# Mutating a minibinder against Legionella serine/threonine-protein kinase B

The target, serine/threonine-protein kinase B from Legionella (possibly a single domain of it): MKIILLTSLIIISPLTLAKSYYEPHHIQVFKEKGVCDGCDLSGFDLTTNKNGPIVLKNSNLIRSNFYSPGNRQYSDFSNVMGLRFSMYDGEFSYSNFTNADLRNANLRYNNFTSADFTGANLTGADFYRVNLYHAKISSEQLKSVENICGAILPDGTEKDC

The starting binder: QFVTEEEVEKESRKFIKKAIEKGITKNKAFQKLKKYIKKKFGLIFAAHLLADKFSKKYWKELS

A model of the two together, with the target as the first chain:
């Protein structure tokens, strides 16, 4: 009973499905190739069963989600519009988040080891249980996040909950 | 193949006990437990939640 994977959390909303029908080119290209530069993926579920680096630079990810992304080392999220973007429990070591707008993004449980957040707006983002070891992220950016409890910081020290 | 939270809990407690004995830091132990649960039980969507729950519980109990 307690193993209930709350499948209601996995159910794709009707709005997400409807948007996929109206703009199939961008989401289909991303899911097939792992590359969608300057795409409008807002409101879509980006989840795939594939692994490997992805390229979403310059894309609109506003209110999109990417649950359990798998192994995505060396991915490119530079210059994304990610207001309220949700992405949980992924492996993003060495990934590029430079100049990304990640305000109020839910980024819990991610491994961001050696990732580059230079110029990113992290105001109000949720970094609960993230690994930021060797990440390029300023103290000012870290102060702007909503939650960093349980994190490993760039210098390897740890934030308590 | 189905697995119970109780089975995951028992293995997680053993894992955290070992992590403490090896001098692994608290937040690193969580990260390692998450990977262990994914590998041992194949729990792609639940492992981070269970690892979070059980690493906090047993770190407090055993440290």

All structures and binding effects described here are computed predictions, not measurements.

## The start of helix 2

The first variant combines T4S and K28L in the binder, and the model suggests that they leave affinity higher than before. Position 4 lies in a loop and has no lasting contact with the target as either residue. K28, in helix 2, hydrogen bonds through its backbone to the target's E158. Leucine keeps that bond, which needs no particular side chain, and adds a hydrophobic contact with the target's I152. This probably outweighs the loss of a salt bridge between binder K26 and target D160, although the two mutations are not tested apart. The variant becomes the parent sequence.

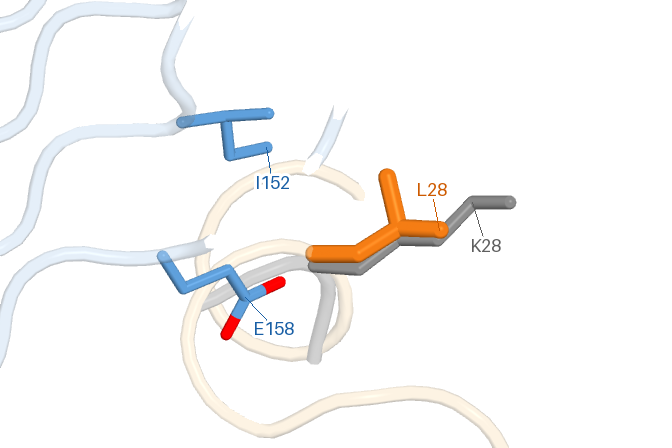
K28L beside target I152 and E158, with the old side chain in gray, the new one in orange and the target's residues in blue. Throughout, dashed lines are the polar contacts of just the one model drawn; some don't hold up in repeat predictions, and the text doesn't count them.

N27T with L62F is predicted to make the binder bind far worse. In the parent sequence, N27 of helix 2 hydrogen bonds to the backbone of target G150, A151 and K159, rests against G150 and E158, and bonds to E158 through its own backbone. The variant cannot be placed on the target reliably, so its contacts are unknown. Since L62, in helix 3, has no regular contact with the target, the likelier cause is that threonine, short and branched, cannot reproduce the bonds of asparagine's amide. Neither mutation is kept.

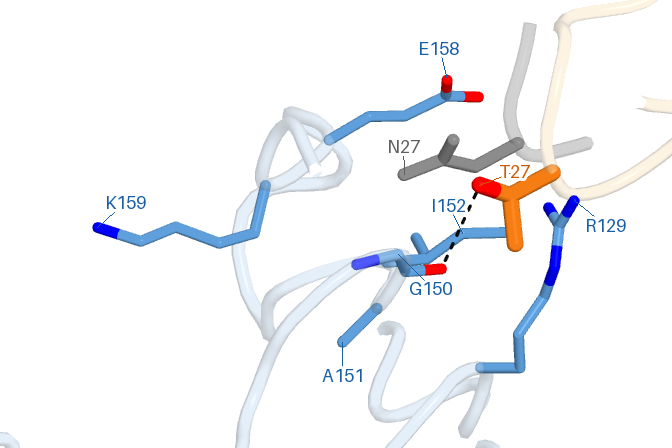
N27T among target R129, G150, A151, I152, E158 and K159.

For Q31M alone, the computed verdict is better binding. Q31, in helix 2, hydrogen bonds to the backbone of target R129. Methionine gives up that bond and lies against the target's V130, N131 and I152, while binder S55 also loses its hydrogen bond to R129. A flexible, nonpolar side chain covering this surface appears to be worth more than those polar contacts. Q31M joins the parent sequence.

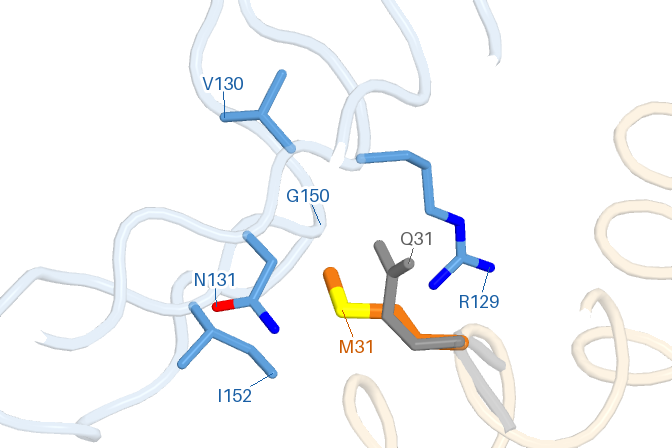
Q31M with target R129, V130, N131, G150 and I152.

Should K26R and L28M be adopted, the target is expected to be held far more weakly. Both helix 2 positions bond to target E158 through their backbones, and L28 also touches I152. No dependable bound structure emerges for the variant. Both mutations are chemically conservative and could in principle keep the backbone bonds, so the contacts do not explain so large a drop. The parent sequence stands.

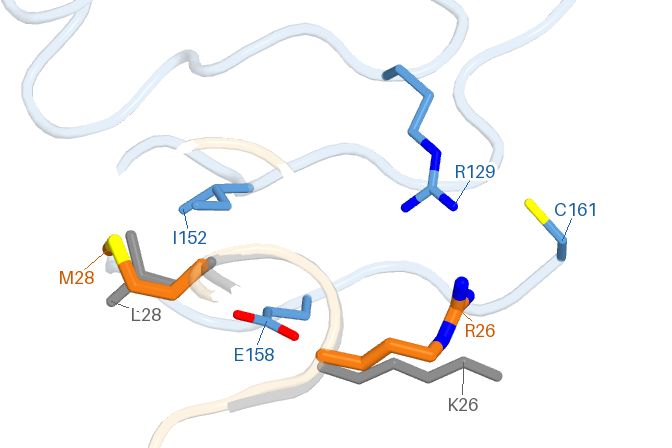
K26R and L28M, laid onto the parent's pose, near target R129, I152, E158 and C161.

With L28F and I44L, the predicted change in binding is a decrease. F28 keeps the bond to target E158 and the contact with I152, and also reaches Y133. Position 44, in the loop between helices 2 and 3, only grazes target S68 and D89 as either residue. Elsewhere, binder N27 gains contact with I152, while binder H48 loses contact with Y88. The larger ring may shift the binder slightly at the expense of other parts of the interface, but I44L could also contribute. Both are dropped.

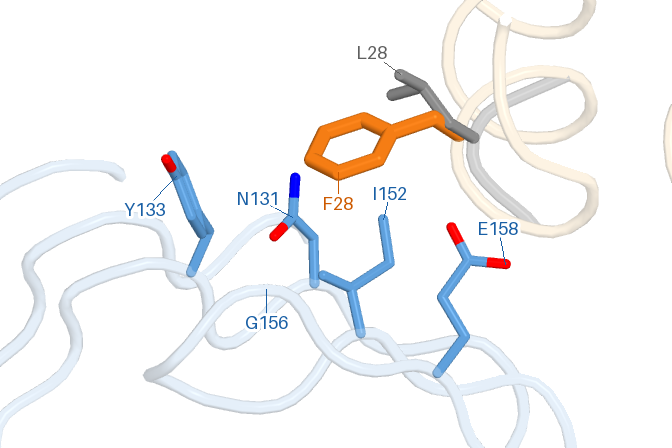
L28F with target N131, Y133, I152, G156 and E158.

## The face toward the target's Y109 and R129

The model suggests that F30H and K56L leave affinity far lower than before. F30, in helix 2, sits against target Y109 and R129, whereas the smaller, more polar histidine touches only R129. In helix 3, K56 skims Y128 and R129 in this parent, and leucine skims only R129. Binder M31 trades V130 for R129, F45 loses S68, and D52 no longer nestles against Y109. Poorer coverage of Y109 is a plausible cause, though the loss of the lysine may matter too. The variant is set aside.

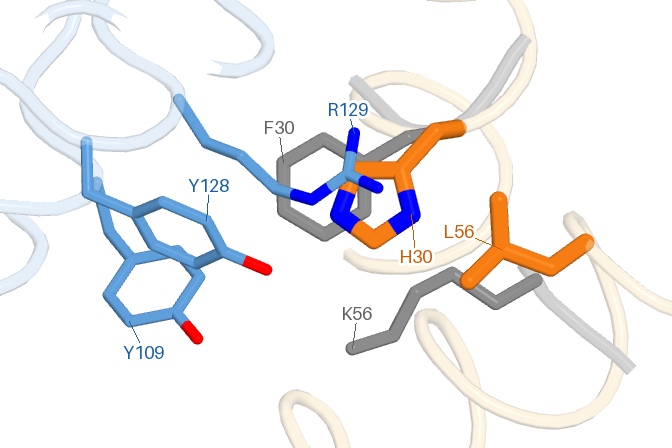
F30H and K56L around target Y109, Y128 and R129.

## Helix 2 and its neighboring loops

T25N with N27Q is predicted to make binding much worse. T25, in the loop leading into helix 2, hydrogen bonds to target E158, close to where binder N27 meets the target's backbone. The model finds no convincing arrangement for this complex. Glutamine retains the amide but carries it one carbon farther out, and hydrogen bonds depend closely on distance and angle. Either mutation could therefore upset this site, and neither is retained.

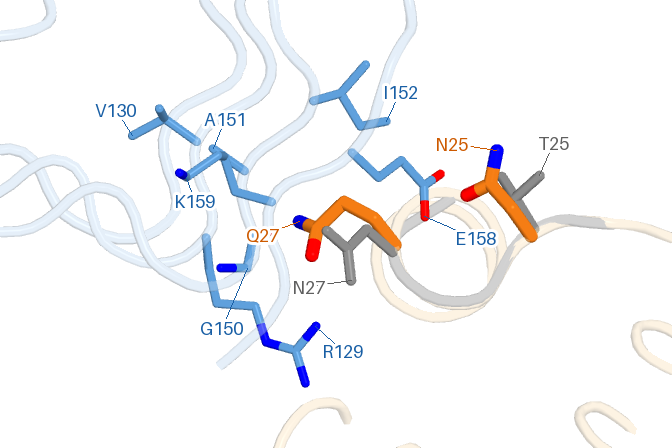
T25N and N27Q, laid onto the parent's pose, with target R129, V130, G150, A151, I152, E158 and K159.

For N27K with I44T, the computed call is far worse. The binder's I44 only brushes the target, so N27 has more to lose, and the variant's position on the target is uncertain. Lysine might seem a good partner for the acidic E158, but it is much longer than asparagine and cannot accept a hydrogen bond through its side chain. It probably fits poorly against the target's backbone. The parent sequence is unchanged.

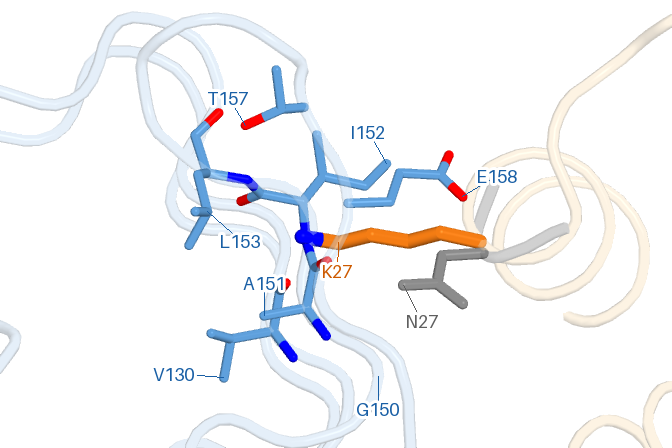
N27K, laid onto the parent's pose, among target V130, G150, A151, I152, L153, T157 and E158.

If K34R and K35L are adopted, the model expects the target to be held more tightly. K34, in helix 2, forms a salt bridge with target D89 and a hydrogen bond to the backbone of Y109. Arginine keeps both and adds a salt bridge with E91, plausibly because its broad guanidinium group can serve neighboring acids at once. K35 has no persistent contact, whereas leucine leans on E91. Binder K38 also gains a hydrogen bond to the backbone of D89. Either mutation may account for the gain, and both enter the parent sequence.

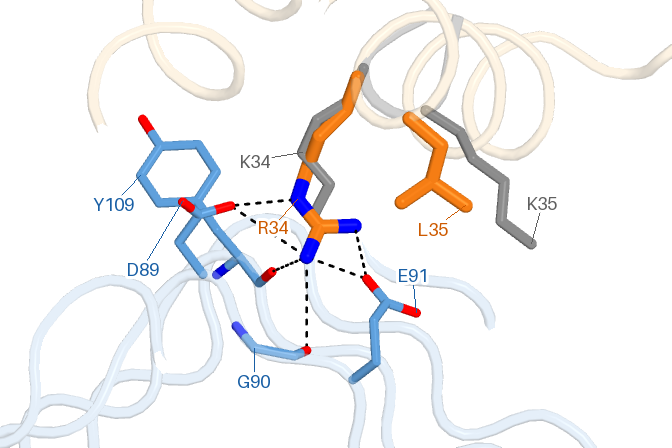
K34R and K35L facing target D89, G90, E91 and Y109.

V3I with N27D brings a large predicted decrease in binding. V3 sits in a loop without regular target contacts, while binder N27 now touches target I152 in addition to its earlier partners. The variant yields no trustworthy complex. Aspartate has nearly the shape of asparagine, but it cannot donate hydrogen bonds to backbone carbonyls, and it brings a negative charge close to target E158. Matching the shape alone seems insufficient here. The variant is discarded.

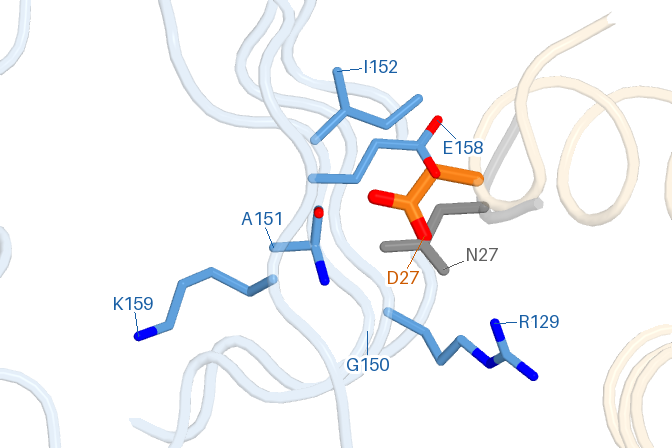
N27D, laid onto the parent's pose, with target R129, G150, A151, I152, E158 and K159.

The model suggests that K26P with N27D also leaves affinity far lower, again without a clear binding position. Binder K26 bonds to target E158 through its backbone, and proline has no backbone NH to donate. This may add to the problems of aspartate, although N27D has already fared badly with K26 intact. The parent sequence keeps both residues.

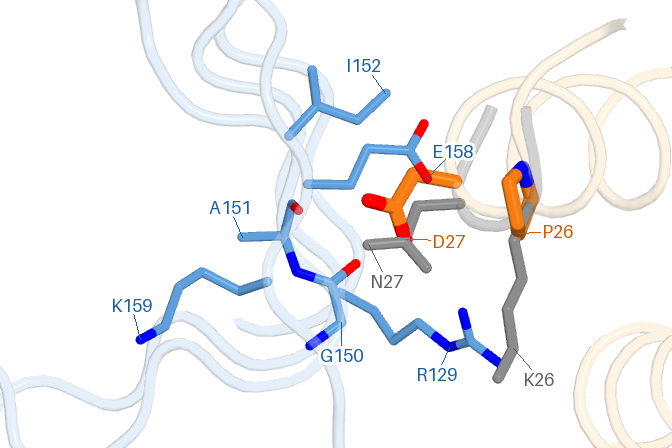
K26P and N27D, laid onto the parent's pose, near target R129, G150, A151, I152, E158 and K159.

N27M with K53Y is predicted to make the binder bind much worse. K53, in helix 3, makes no lasting contact with the target, and the variant has no well-defined bound structure. Methionine suits position 31, where it replaces another amide, but at position 27 it would probably leave the target's backbone around G150, A151 and K159 without a good polar partner. Neither mutation is carried forward.

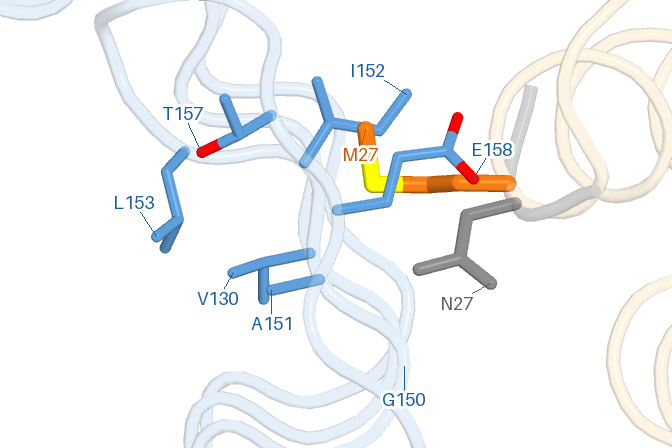
N27M, laid onto the parent's pose, among target V130, G150, A151, I152, L153, T157 and E158.

## Helix 3 and the contacts along helix 2

For E21K with K56R, the computed verdict is better binding. Position 21, in helix 1, stays out of regular contact with the target. At position 56, arginine hydrogen bonds to target Y128, as lysine does in the current parent, and it brings its positive charge near the target's R129. Binder I44 gains a backbone hydrogen bond to S68. These contacts explain the gain only in part, since neighboring like charges would normally be a cost. E21K makes the binder more positive, which might help against the target's acidic residues. The pair becomes part of the parent sequence.

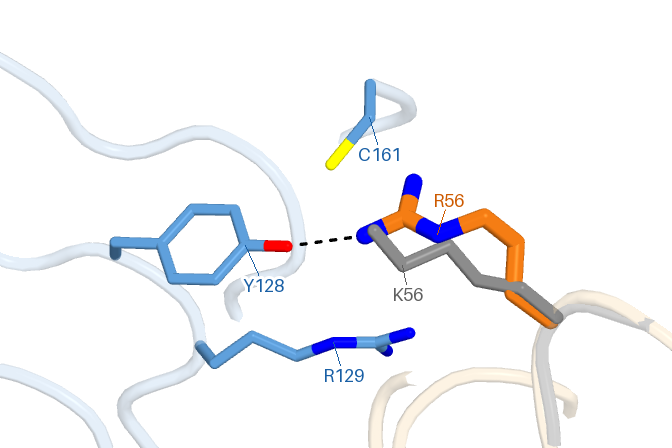
K56R beside target Y128, R129 and C161.

Were N27K and L28N adopted, the target would be held far more weakly, according to the model. Together they remove the amide that binds the target's backbone and the leucine that covers target I152, and the binder can no longer be positioned with any certainty. Asparagine at position 28 is unlikely to stand in for the one lost at 27, because adjacent helical side chains point in different directions. Both mutations are rejected.

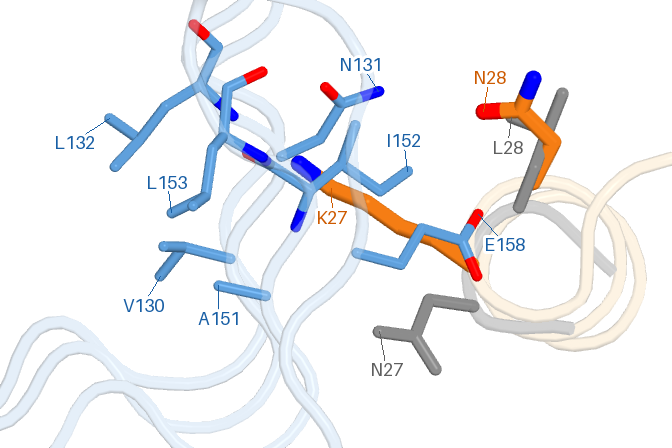
N27K and L28N, laid onto the parent's pose, with target V130, N131, L132, A151, I152, L153 and E158.

With L35F and R56Q, the predicted change is a large decrease in binding. F35 loses the contact that leucine makes with target E91. Q56 still hydrogen bonds to Y128 and removes the like charge near R129, yet this does not save the variant. Along helix 2, N27 loses I152, M31 loses a contact it has acquired with N111, and K38 loses its bond to the backbone of D89, though R34 regains a bond to the backbone of Y109 that had lapsed in the parent. Helix 2 appears to sit less snugly, but the blame cannot be divided between the mutations. The parent sequence stays.

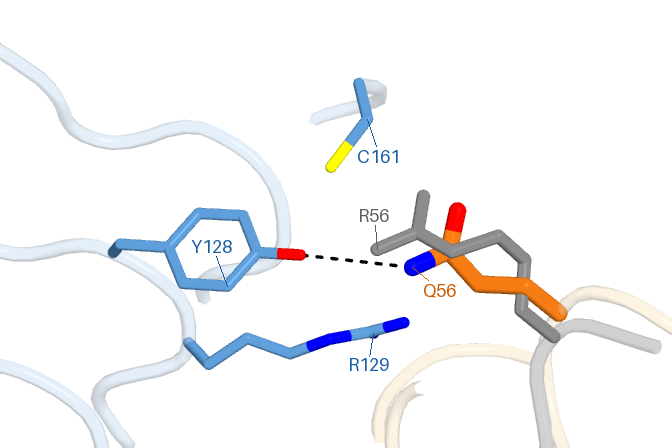
R56Q beside target Y128, R129 and C161.

The model suggests that L49A and R56L, both in helix 3, leave affinity far lower. L49 lightly touches target Y109, and alanine does not reach it. L56 cannot hydrogen bond to Y128 and only grazes R129. The binder shifts on the target, with its N27 losing I152, M31 exchanging N111 for I152, and L35 losing E91. Every variant with a neutral residue at position 56 has fared badly, which hints at a preference for a long, basic side chain, although each carries a second mutation. This one is not kept.

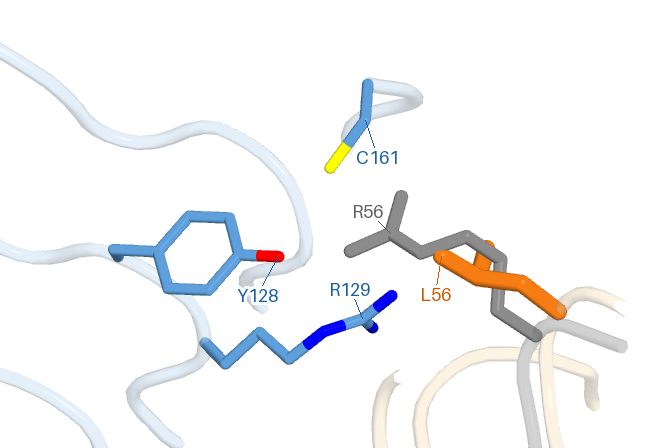
R56L beside target Y128, R129 and C161.

N27D with H48Y is predicted to make binding far worse. H48, in helix 3, fits against target Y88, D89 and Y109 and hydrogen bonds to D89. A bulkier tyrosine could crowd that site, but the model offers no reliable complex to inspect. Because N27D gives equally poor results with other partners, this variant says little about position 48. It is dropped.

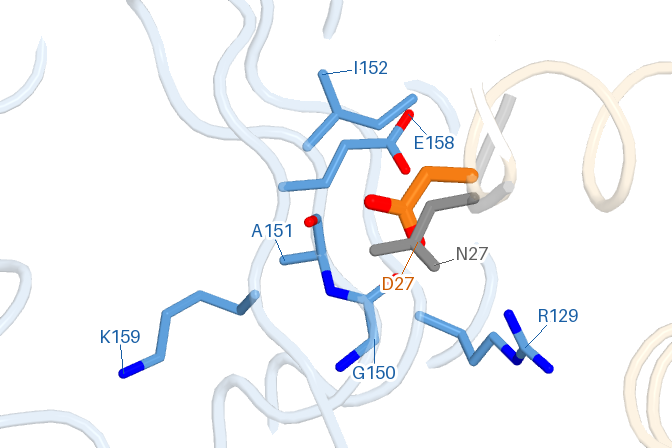
N27D, laid onto the parent's pose, near target R129, G150, A151, I152, E158 and K159.

## The target's acidic residues

For T25G with R34E, the computed call is far worse, and the binding position is unresolved. Glycine removes the hydroxyl of binder T25, which hydrogen bonds to target E158. Glutamate replaces the arginine that bridges target D89 and E91, presumably turning attraction into repulsion. Either change could be costly, and the parent sequence takes neither.

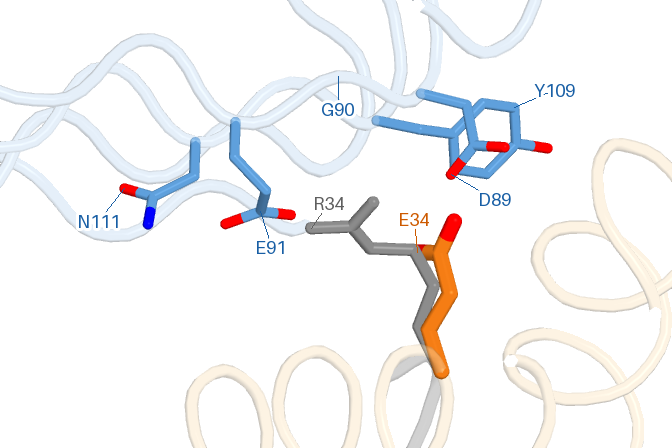
R34E, laid onto the parent's pose, facing target D89, G90, E91, Y109 and N111.

Should L28F and R34L be adopted, the target is expected to be held much more weakly. F28 replaces the leucine on target I152, and L34 cannot form salt bridges with D89 or E91. The model does not settle on a credible complex. L28F with I44L has a milder effect, so losing the arginine probably adds to the damage. That fits a need for positive charge at position 34, beyond simply avoiding a negative one. The variant is set aside.

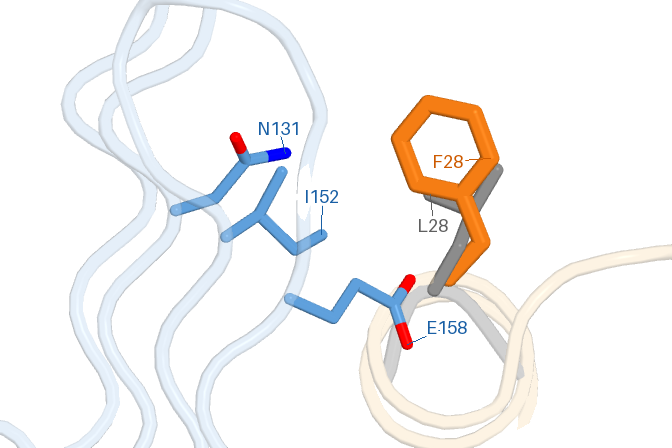
L28F, laid onto the parent's pose, with target N131, I152 and E158.

## What this target wants from a binder

The best design carries T4S, E21K, K28L, Q31M, K34R, K35L and K56R. It is predicted to bind far better than the starting binder, and its interface is modelled with confidence.

Its sequence: QFVSEEEVEKESRKFIKKAIKKGITKNLAFMKLRLYIKKKFGLIFAAHLLADKFSRKYWKELS

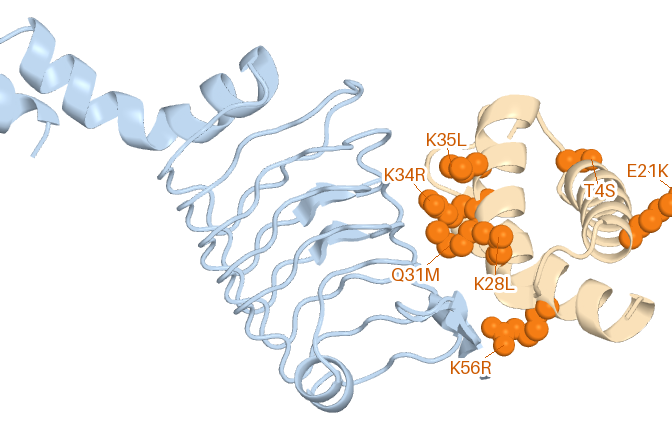
The whole final complex, with the target in pale blue, the binder in pale orange and the side chains that differ from the start as orange spheres.

The predictions favor a precise polar anchor at the start of the binder's helix 2. N27 bonds to the backbone of target G150, A151 and K159, while T25 and the backbone of residues 26 to 28 engage E158. Every variant replacing N27, whether with T, Q, K, D or M, is predicted to be far worse. Each includes another mutation, but the consistency argues for keeping asparagine.

Around that anchor, the predictions favor hydrophobic side chains: L28 on target I152, F30 on Y109 and R129, and M31, which ends up against N111 and N131. Only Q31M is shown to help by itself. Farther along, the acidic patch of D89 and E91 is best met by the binder's R34 and K38, with L35 alongside.

The binder's I44 and F45 meet the target around S68. In helix 3, H48 engages D89 and the nearby tyrosines, and D52 hydrogen bonds to Y109 and Y128 and pairs with R129. D52 and F45 are never mutated, so their roles rest on the modelled structure. At position 56, the favored designs present arginine or lysine toward Y128.

The predictions argue against replacing N27, removing the positive charge at 34 or 56, and putting larger aromatic rings at 28 or 35. Because these lessons come from paired mutations, they are firmest where different pairings agree.